# Designing a minibinder for FliW

The target is the flagellar assembly factor FliW from a Bacillota bacterium, and the starting design is an 85-residue minibinder.

Target sequence: MKIATKFFDVIEVDEKEFINFNHGIPGFEDFHQYIIKRYKDQSPFLVMQSIEKADLAFILIEMEQIVPGYSIDLDDSIVAELQLNKPEEAIVRVIVTLPEDVSKATVDLAAPIVINFKTGLAKQIILNNPMYSLKHPLFATENAKEAACTVIP

Starting binder: MSHAEQVRELTRRLLERYGGSPYLFEVIIFRLPDGDEVEKYRLFVPDTPENREVRRIFRAFFRRRGFGPLPKDPRYLQFYRRRRQ

In silico complex, binder last:
């Protein structure tokens, strides 16, 4: 199957790779189906592209050592919605905001995306912990330019 | 010292002995409805010949502490432990 994308023009995708948000993402509730494609080989950045809307995509990062002991409460509703029989198999991704100066990139630690890749189900979970910033710096201030060049080609 | 602190110390010692890139890791804790917690580690230790011994040492370290493995990944070592509360 071929789809139009925000960053890769037209790509071929397998429906087995689809990630489904049964209730959509907050602010984008009408869009349920996405694919996740690595930005480039060796890059920690991922693009979560809507199947349904070519100009709708989110930049994600694989969790690095950003916040020690990052904790996510999975209530019964979330476990049931994601069909998480084995919670250890859940994958967590956070959304990246890239301004024009990419060294000032931030991540939303308050609203992680939890994905069950065995079922292809996902949900954006809003955390209530005030310690988790909506705009957590991705790069340390003192070497942000150098770090950004290494990670974002 | 906590398990995460012990992992951090092990990564420091292995980097000194074997060189290469830092062995960054993340820890995510899932708090489950029954009160149990799942402690999940992901360590960036690419599956290369240069990292073979380091990967073996990490697997042994986590296994001795009651962690189970997750499916193999070419870039990450992944371990989990479920604790009753």
């Amino acid at each position: 199957m071929k789809i139009a994308t925000k960053f890769f023009d037209v790509i071929e995708v397998d429906e087995k790779e689809f990630i489904n948000f049964n209730h959509g993402i907050p602010g984008f509730e009408d869009f349920h189906q996405y694919i996740i494609k690595r930005y480039k080989d060796q890059s920690p950045f991922l693009v979560m592209q809507s199947i349904e809307k070519a100009d709708l995509a989110f930049i994600l990062i694989e969790m690095e050592q950003i916040v020690p002991g990052y904790s996510i409460d999975l209530d019964d509703s979330i476990v049931a919605e994601l069909q998480l029989n084995k919670p250890e198999e859940a994958i967590v991704r956070v959304i990246v905001t890239l301004p024009e100066d990419v060294s000032k990139a931030t991540v939303d630690l308050a609203a992680p995306i939890v994905i069950n890749f065995k079922t292809g189900l996902a949900k954006q979970i809003i955390l209530n912990n005030p310690m988790y910033s909506l705009k957590h710096p991705l790069f340390a201030t003192e070497n942000a330019k150098e770090a950004a060049c290494t990670v974002i080609p | 010292m906590s398990h995460a602190e012990q992992v951090r110390e092990l990564t420091r010692r292995l980097l000194e002995r074997y060189g290469g890139s830092p062995y960054l890791f993340e820890v995510i804790i899932f708090r489950l409805p029954d009160g149990d917690e799942v402690e999940k580690y992901r360590l960036f230790v690419p599956d290369t010949p240069e990292n073979r011994e380091v990967r073996r040492i990490f697997r042994a370290f986590f296994r001795r502490r009651g962690f189970g493995p997750l499916p193999k990944d070419p870039r990450y070592l992944q371990f989990y432990r479920r604790r009753r509360q």

The site centres on FliW's strand around Ile72, whose backbone pairs with the binder's first strand. Nearby, the target presents hydrophobic Leu74, Ala90 and Val92, along with charged Arg38, Glu62 and Arg93.

All structures and binding effects here are computed, not measured. Each mutant carries two mutations in the binder and is compared with the parent, the best design so far.

## 1. Do Ile28→Glu and Phe30→Val improve binding, or are they a liability?

They are a large predicted liability. In the parent, Ile28 rests on FliW's Val92, and Phe30 covers its Ile72, Leu74, Ala90 and Val92. The mutant has no reliable bound structure. Adding a charge and shrinking a side chain probably suits this hydrophobic patch poorly.

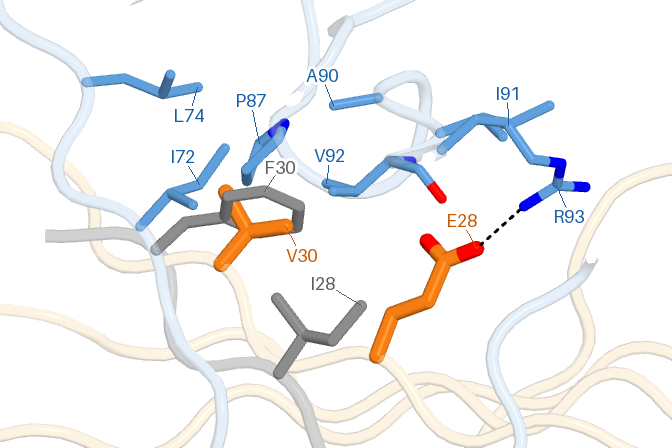
Phe30→Val and Ile28→Glu near Ile72, Leu74 and Val92, with old side chains gray, new ones orange and target residues blue. Here and below, any dashes link polar atoms that lie close in one sampled model; only those that persist from model to model count as bonds in the text.

## 2. Would Ile29→Trp and Arg75→Gln hurt how this binder sticks?

Yes, they are predicted to hurt. Trp29 keeps the strand pairing and adds contact with FliW's Gly69. Gln75 escapes the like charge of the target's Arg38 but forfeits a salt bridge to its Glu62. The binder also shifts, obscuring the cause.

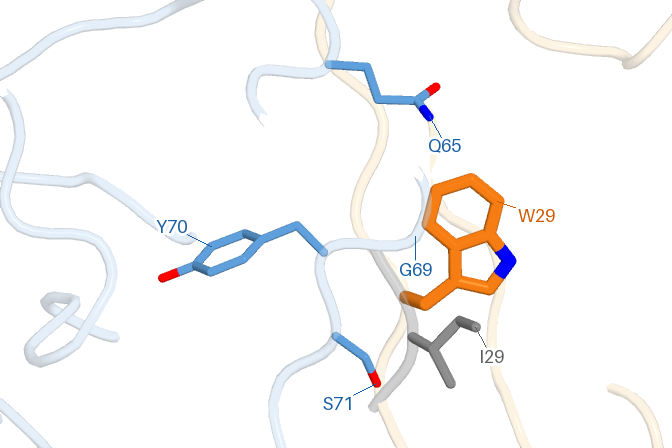
Ile29→Trp beside the target's Gly69, Tyr70 and Ser71.

## 3. Would the Ile28→Asn, Arg42→Met mutant outcompete the parent?

Yes, by prediction it would, and it becomes the parent. Arg42 sits near FliW's like-charged Arg93, whereas neutral Met42 lies against the target's Ile91 and Phe117, plausibly trading repulsion for hydrophobic contact. Asn28 still touches target Val92. The binder repositions, and its Arg8 gains a salt bridge to FliW's Glu64.

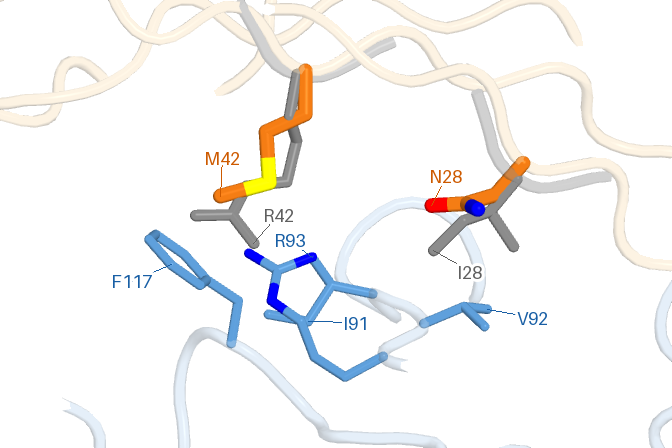
Arg42→Met and Ile28→Asn near target Ile91, Val92, Arg93 and Phe117, with the old binder laid onto the new pose.

## 4. With Val27→Glu and Gln78→Tyr, does binding drop?

Yes, predicted binding drops steeply. Val27 only grazes FliW's Met63, Glu64 and Gln65, while Gln78 on the third strand meets its Phe117. No convincing complex emerges for the mutant. An acid near the target's Glu64 may be repelled, or the bulky tyrosine may not fit.

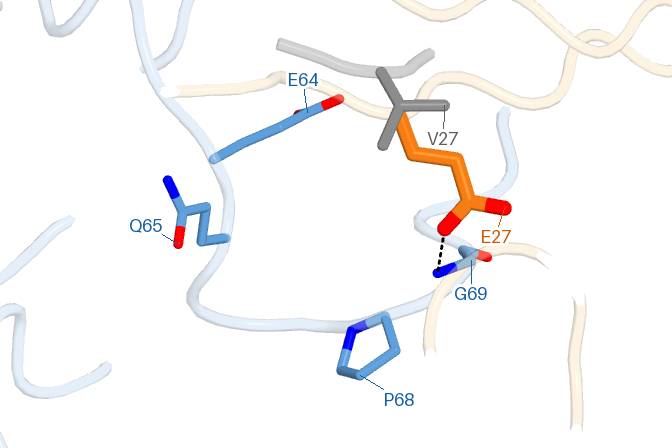
Val27→Glu near the target's Glu64 and Gln65.

## 5. Is binding diminished by Leu24→Tyr and Glu26→Gln?

No, it is predicted to be enhanced, and both mutations carry forward. Leu24 merely brushes FliW's Gln42–Pro44 loop; Tyr24 lies against it and hydrogen-bonds to the Gln42 backbone. Glu26 forms a salt bridge with the target's Arg93 but sits near its acidic Glu62. Neutral Gln26 hydrogen-bonds to that arginine and the target's Val92 backbone, presumably without the repulsion.

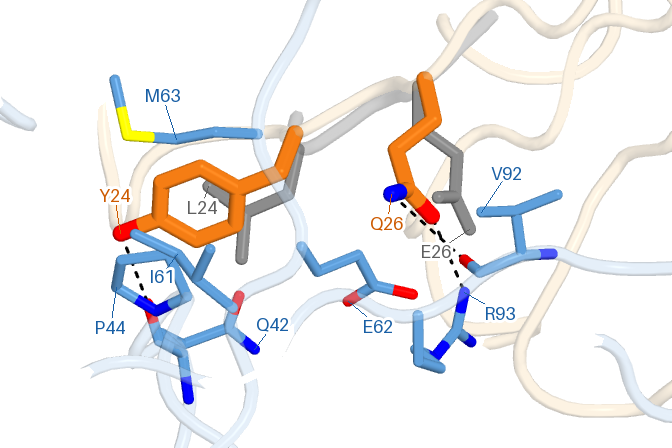
Glu26→Gln and Leu24→Tyr among the target's Gln42, Pro44, Glu62 and Arg93.

## 6. Are Thr11→Lys and Phe30→Ile an improvement or a liability?

A liability, the prediction says. Thr11 in the helix has no lasting contact, and Lys11 gains a salt bridge to FliW's Glu64. Ile30, however, loses the ring's contact with target Ile91. Poorer filling of the hydrophobic patch may outweigh the new charge pair.

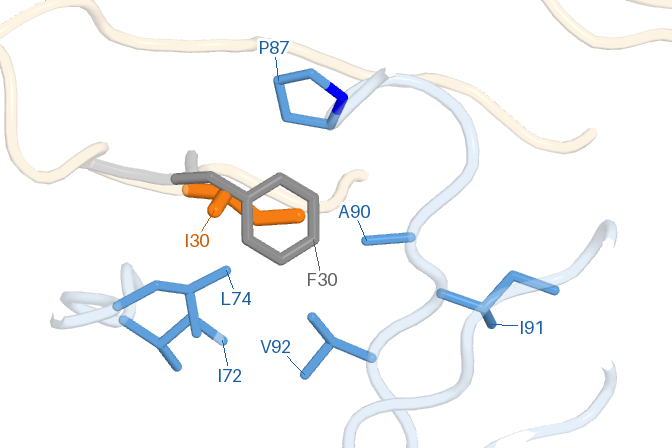
Phe30→Ile facing the target's Ile72, Leu74, Ile91 and Val92.

## 7. Would Tyr24→Phe and Leu32→Met hurt the binder's hold?

Yes, its hold is expected to weaken. Phe24 still lies against the target loop but cannot hydrogen-bond to FliW's Gln42 backbone. Met32 keeps contact with target Pro87 and adds Leu74. The missing hydroxyl is the likelier cost, though it is not tested alone.

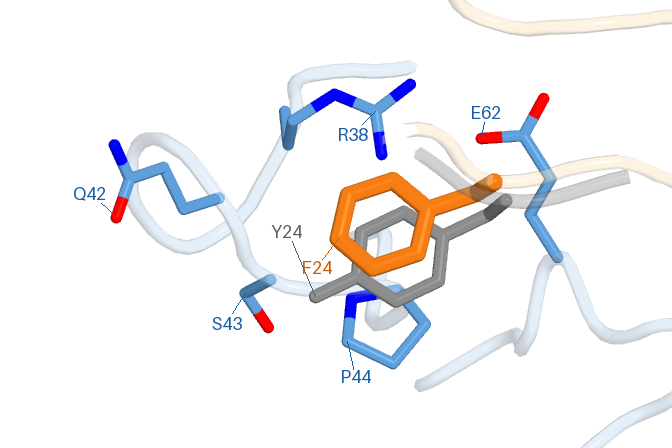
Tyr24→Phe beside the target's Gln42, Ser43 and Pro44.

## 8. Would the Tyr24→Leu, Phe25→Arg mutant outcompete the parent?

No, it is predicted to lose by a wide margin. Leu24 leaves FliW's Gln42 loop for its Glu64. Arg25 keeps the backbone hydrogen bond to that glutamate but rests on target Glu62 instead, without a salt bridge. Losing both rings probably loosens this end of the strand.

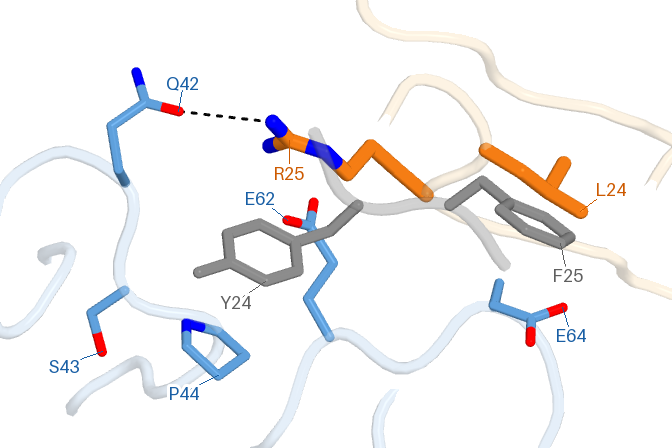
Phe25→Arg and Tyr24→Leu near the target's Gln42, Pro44, Glu62 and Glu64.

## 9. Does binding drop with Arg31→Pro and Arg82→Leu?

Yes, it falls sharply in the prediction. Arg31 pairs its backbone with FliW's Ile72 and Leu74, whereas Arg82 scarcely reaches the target's Pro87. The mutant cannot be placed with confidence. Proline lacks a backbone NH, so broken strand pairing is the likely explanation.

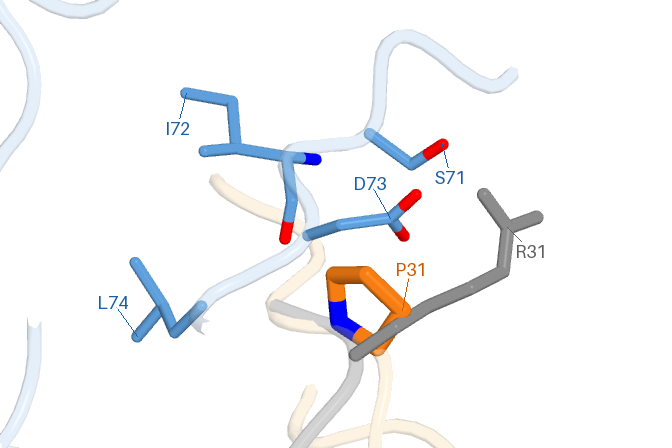
Arg31→Pro beside target Ser71 through Leu74, with the mutant laid onto the parent's pose.

## 10. Do Arg8→Gly and Leu70→Ile diminish binding?

Yes, modelled binding is greatly diminished. Gly8 gives up the salt bridge and nearly all contact with FliW's Glu64, and glycine may also destabilize the helix. In its loop, Ile70 touches target Glu88 as leucine does, so the lost arginine seems the stronger suspect.

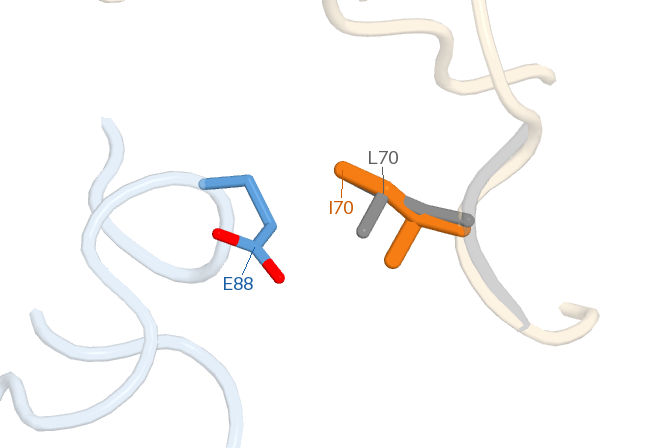
Leu70→Ile next to the target's Glu88.

## 11. Do Phe25→Met and Leu70→Met help, or are they a liability?

They are a predicted liability. Met25 retains the backbone hydrogen bond to FliW's Glu64 but loses the ring's packing there, and neighbouring Gln26 slips off target Glu62 and Met63. Met70 extends from the target's Glu88 to Glu89, apparently without compensating.

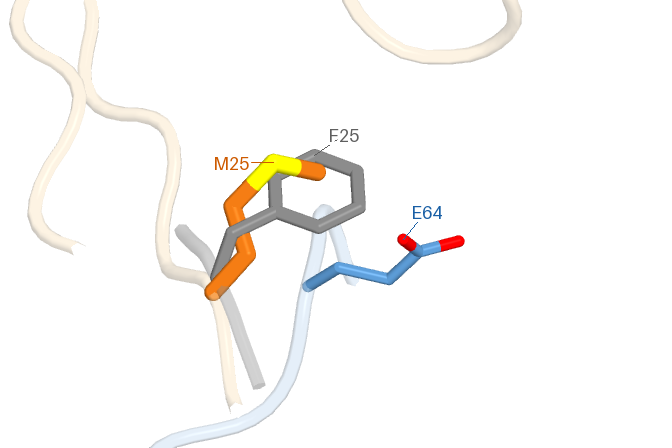
Phe25→Met beside the target's Glu64.

## 12. Would Tyr24→Asn and Tyr76→Lys hurt how the binder sticks?

Yes, they are expected to hurt badly. Short Asn24 loses hold of FliW's Gln42 loop. Tyr76 hydrogen-bonds to the target's Arg38 and Glu62 and touches its Phe117; Lys76 forms a salt bridge with the glutamate but approaches target Arg93. Amid mixed charges, a neutral polar ring probably fits better.

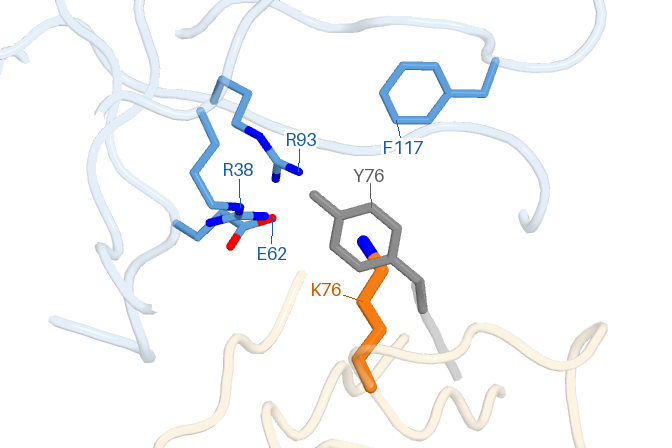
Tyr76→Lys among the target's Arg38, Glu62, Arg93 and Phe117.

## 13. Would the Asn28→Tyr, Phe44→Tyr mutant outcompete the parent?

Yes, the prediction favors it, making it the new parent. Asn28 only rests on FliW's Val92; Tyr28 also covers its Ile91 and hydrogen-bonds to the Val92 backbone. On the second strand, Tyr44 loses contact with target Gln42 but adds a hydrogen bond to Arg38, which it still leans against. Either tyrosine could supply the gain.

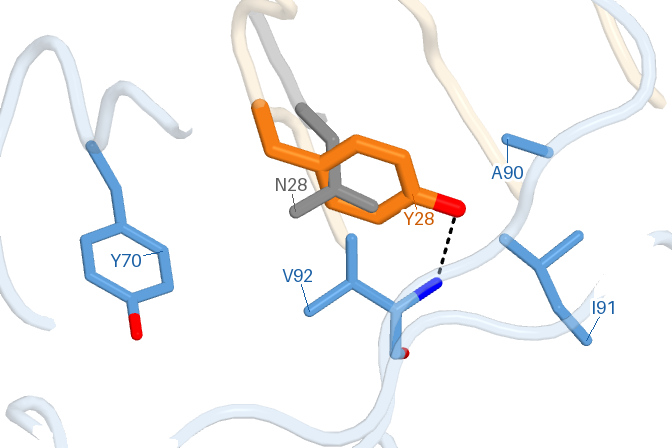
Asn28→Tyr near the target's Ala90, Ile91 and Val92.

## 14. With Leu32→Lys and Gln78→Phe, does binding drop?

Yes, computed binding drops a long way. Lys32 keeps contact with FliW's Pro87 and hydrogen-bonds to its Asn85 backbone, but adjacent Pro33 pulls away from target Asp76 and Val79. Phe78 loses glutamine's contact with FliW's Phe117, as does the binder's Met42. Both changes may unsettle nearby packing.

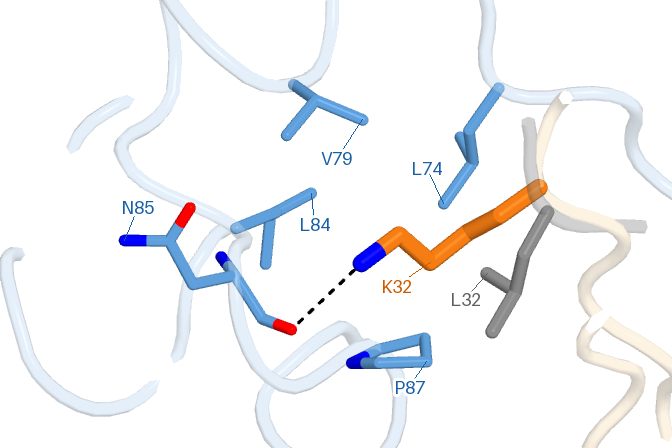
Leu32→Lys near the target's Leu74, Val79, Asn85 and Pro87.

## 15. Is binding diminished in the Phe30→Ile, Leu70→Ile mutant?

Yes, it is predicted to be diminished. Ile30 keeps FliW's Ile72 and Leu74 but no longer reaches its Ala90 or Val92, while Ile70 still meets target Glu88. As in mutant 6, isoleucine seems too small to replace the ring.

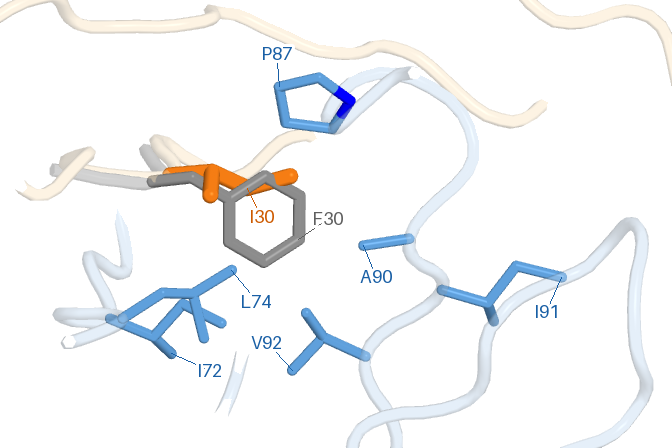
Phe30→Ile facing the target's Ile72, Leu74, Ala90 and Val92.

## 16. Are Phe25→Ile and Phe30→Glu an improvement or a liability?

A severe liability, by prediction. The parent's Phe25 lies on FliW's Glu64 and its Phe30 fills the hydrophobic patch; the mutant yields no trustworthy complex. Burying a carboxylate in that patch would probably be costly, though both rings go at once.

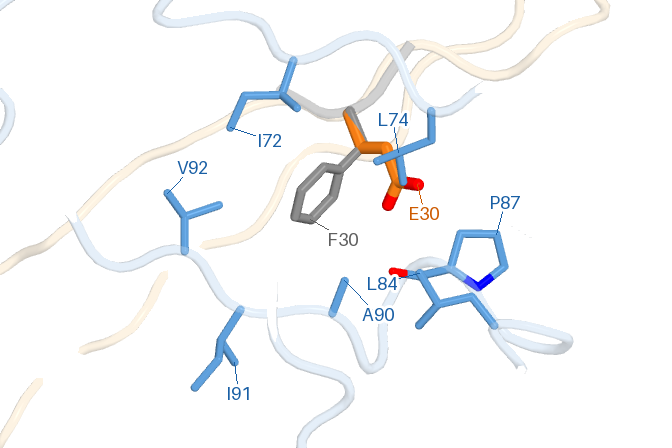
Phe30→Glu near target Ile72, Leu74 and Val92, with the mutant laid onto the parent's pose.

## 17. Would Lys40→Arg and Tyr44→Val hurt the binder's hold?

Yes, the predicted harm is large. Arg40 preserves lysine's hydrogen bonds to the backbone of FliW's Glu88 and Ala90. Val44 loses the target's Arg38, and the binder's Tyr24 loses its grip on target Gln42 and Ser43, suggesting that the ring at 44 supports its neighbour.

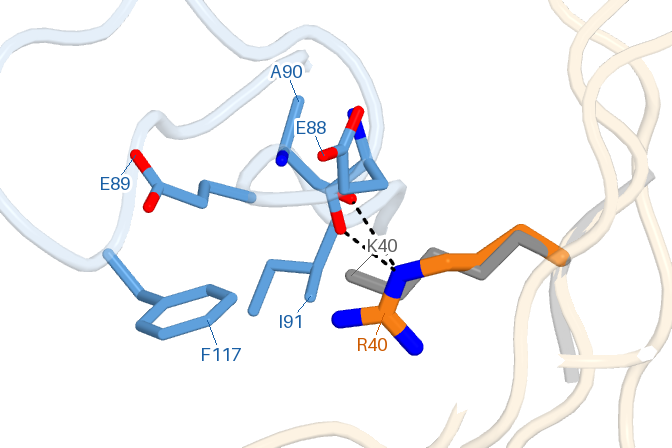
Lys40→Arg near the target's Glu88, Glu89 and Ala90.

## Which design comes out best?

Mutant 13 does, with a confidently modelled interface and far better predicted binding than the start. It carries Leu24→Tyr, Glu26→Gln, Ile28→Tyr (by way of asparagine), Arg42→Met and Phe44→Tyr.

Final binder: MSHAEQVRELTRRLLERYGGSPYYFQVYIFRLPDGDEVEKYMLYVPDTPENREVRRIFRAFFRRRGFGPLPKDPRYLQFYRRRRQ

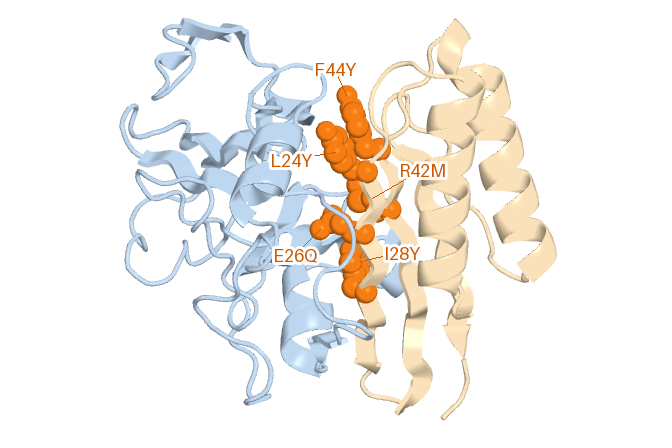
The final complex, with the target pale blue, the binder pale orange and side chains that differ from the start as orange spheres.

## What does FliW want from a binder?

Because mutations come in pairs, individual preferences are inferences. The predictions favor a first strand whose positions 29 and 31 pair with the target backbone from Tyr70 to Leu74, with Phe30 filling the adjacent hydrophobic patch. Tyr28 and Met42 extend that cover toward FliW's Ile91 and Phe117.

Among the target's mixed charges, they favor neutral hydrogen-bonding side chains: Gln26, Tyr44 and Tyr76, with Tyr24 holding FliW's Gln42 loop. Arg8 and Phe25 together engage the target's Glu64, while Leu32 and Gln78 are best retained.

The predictions argue against proline at binder position 31, acids at 27, 28 or 30, positive charges near FliW's Arg93, aromatic rings at 78, and replacing the rings at 24, 25, 30, 44 or 76 with nonaromatic side chains.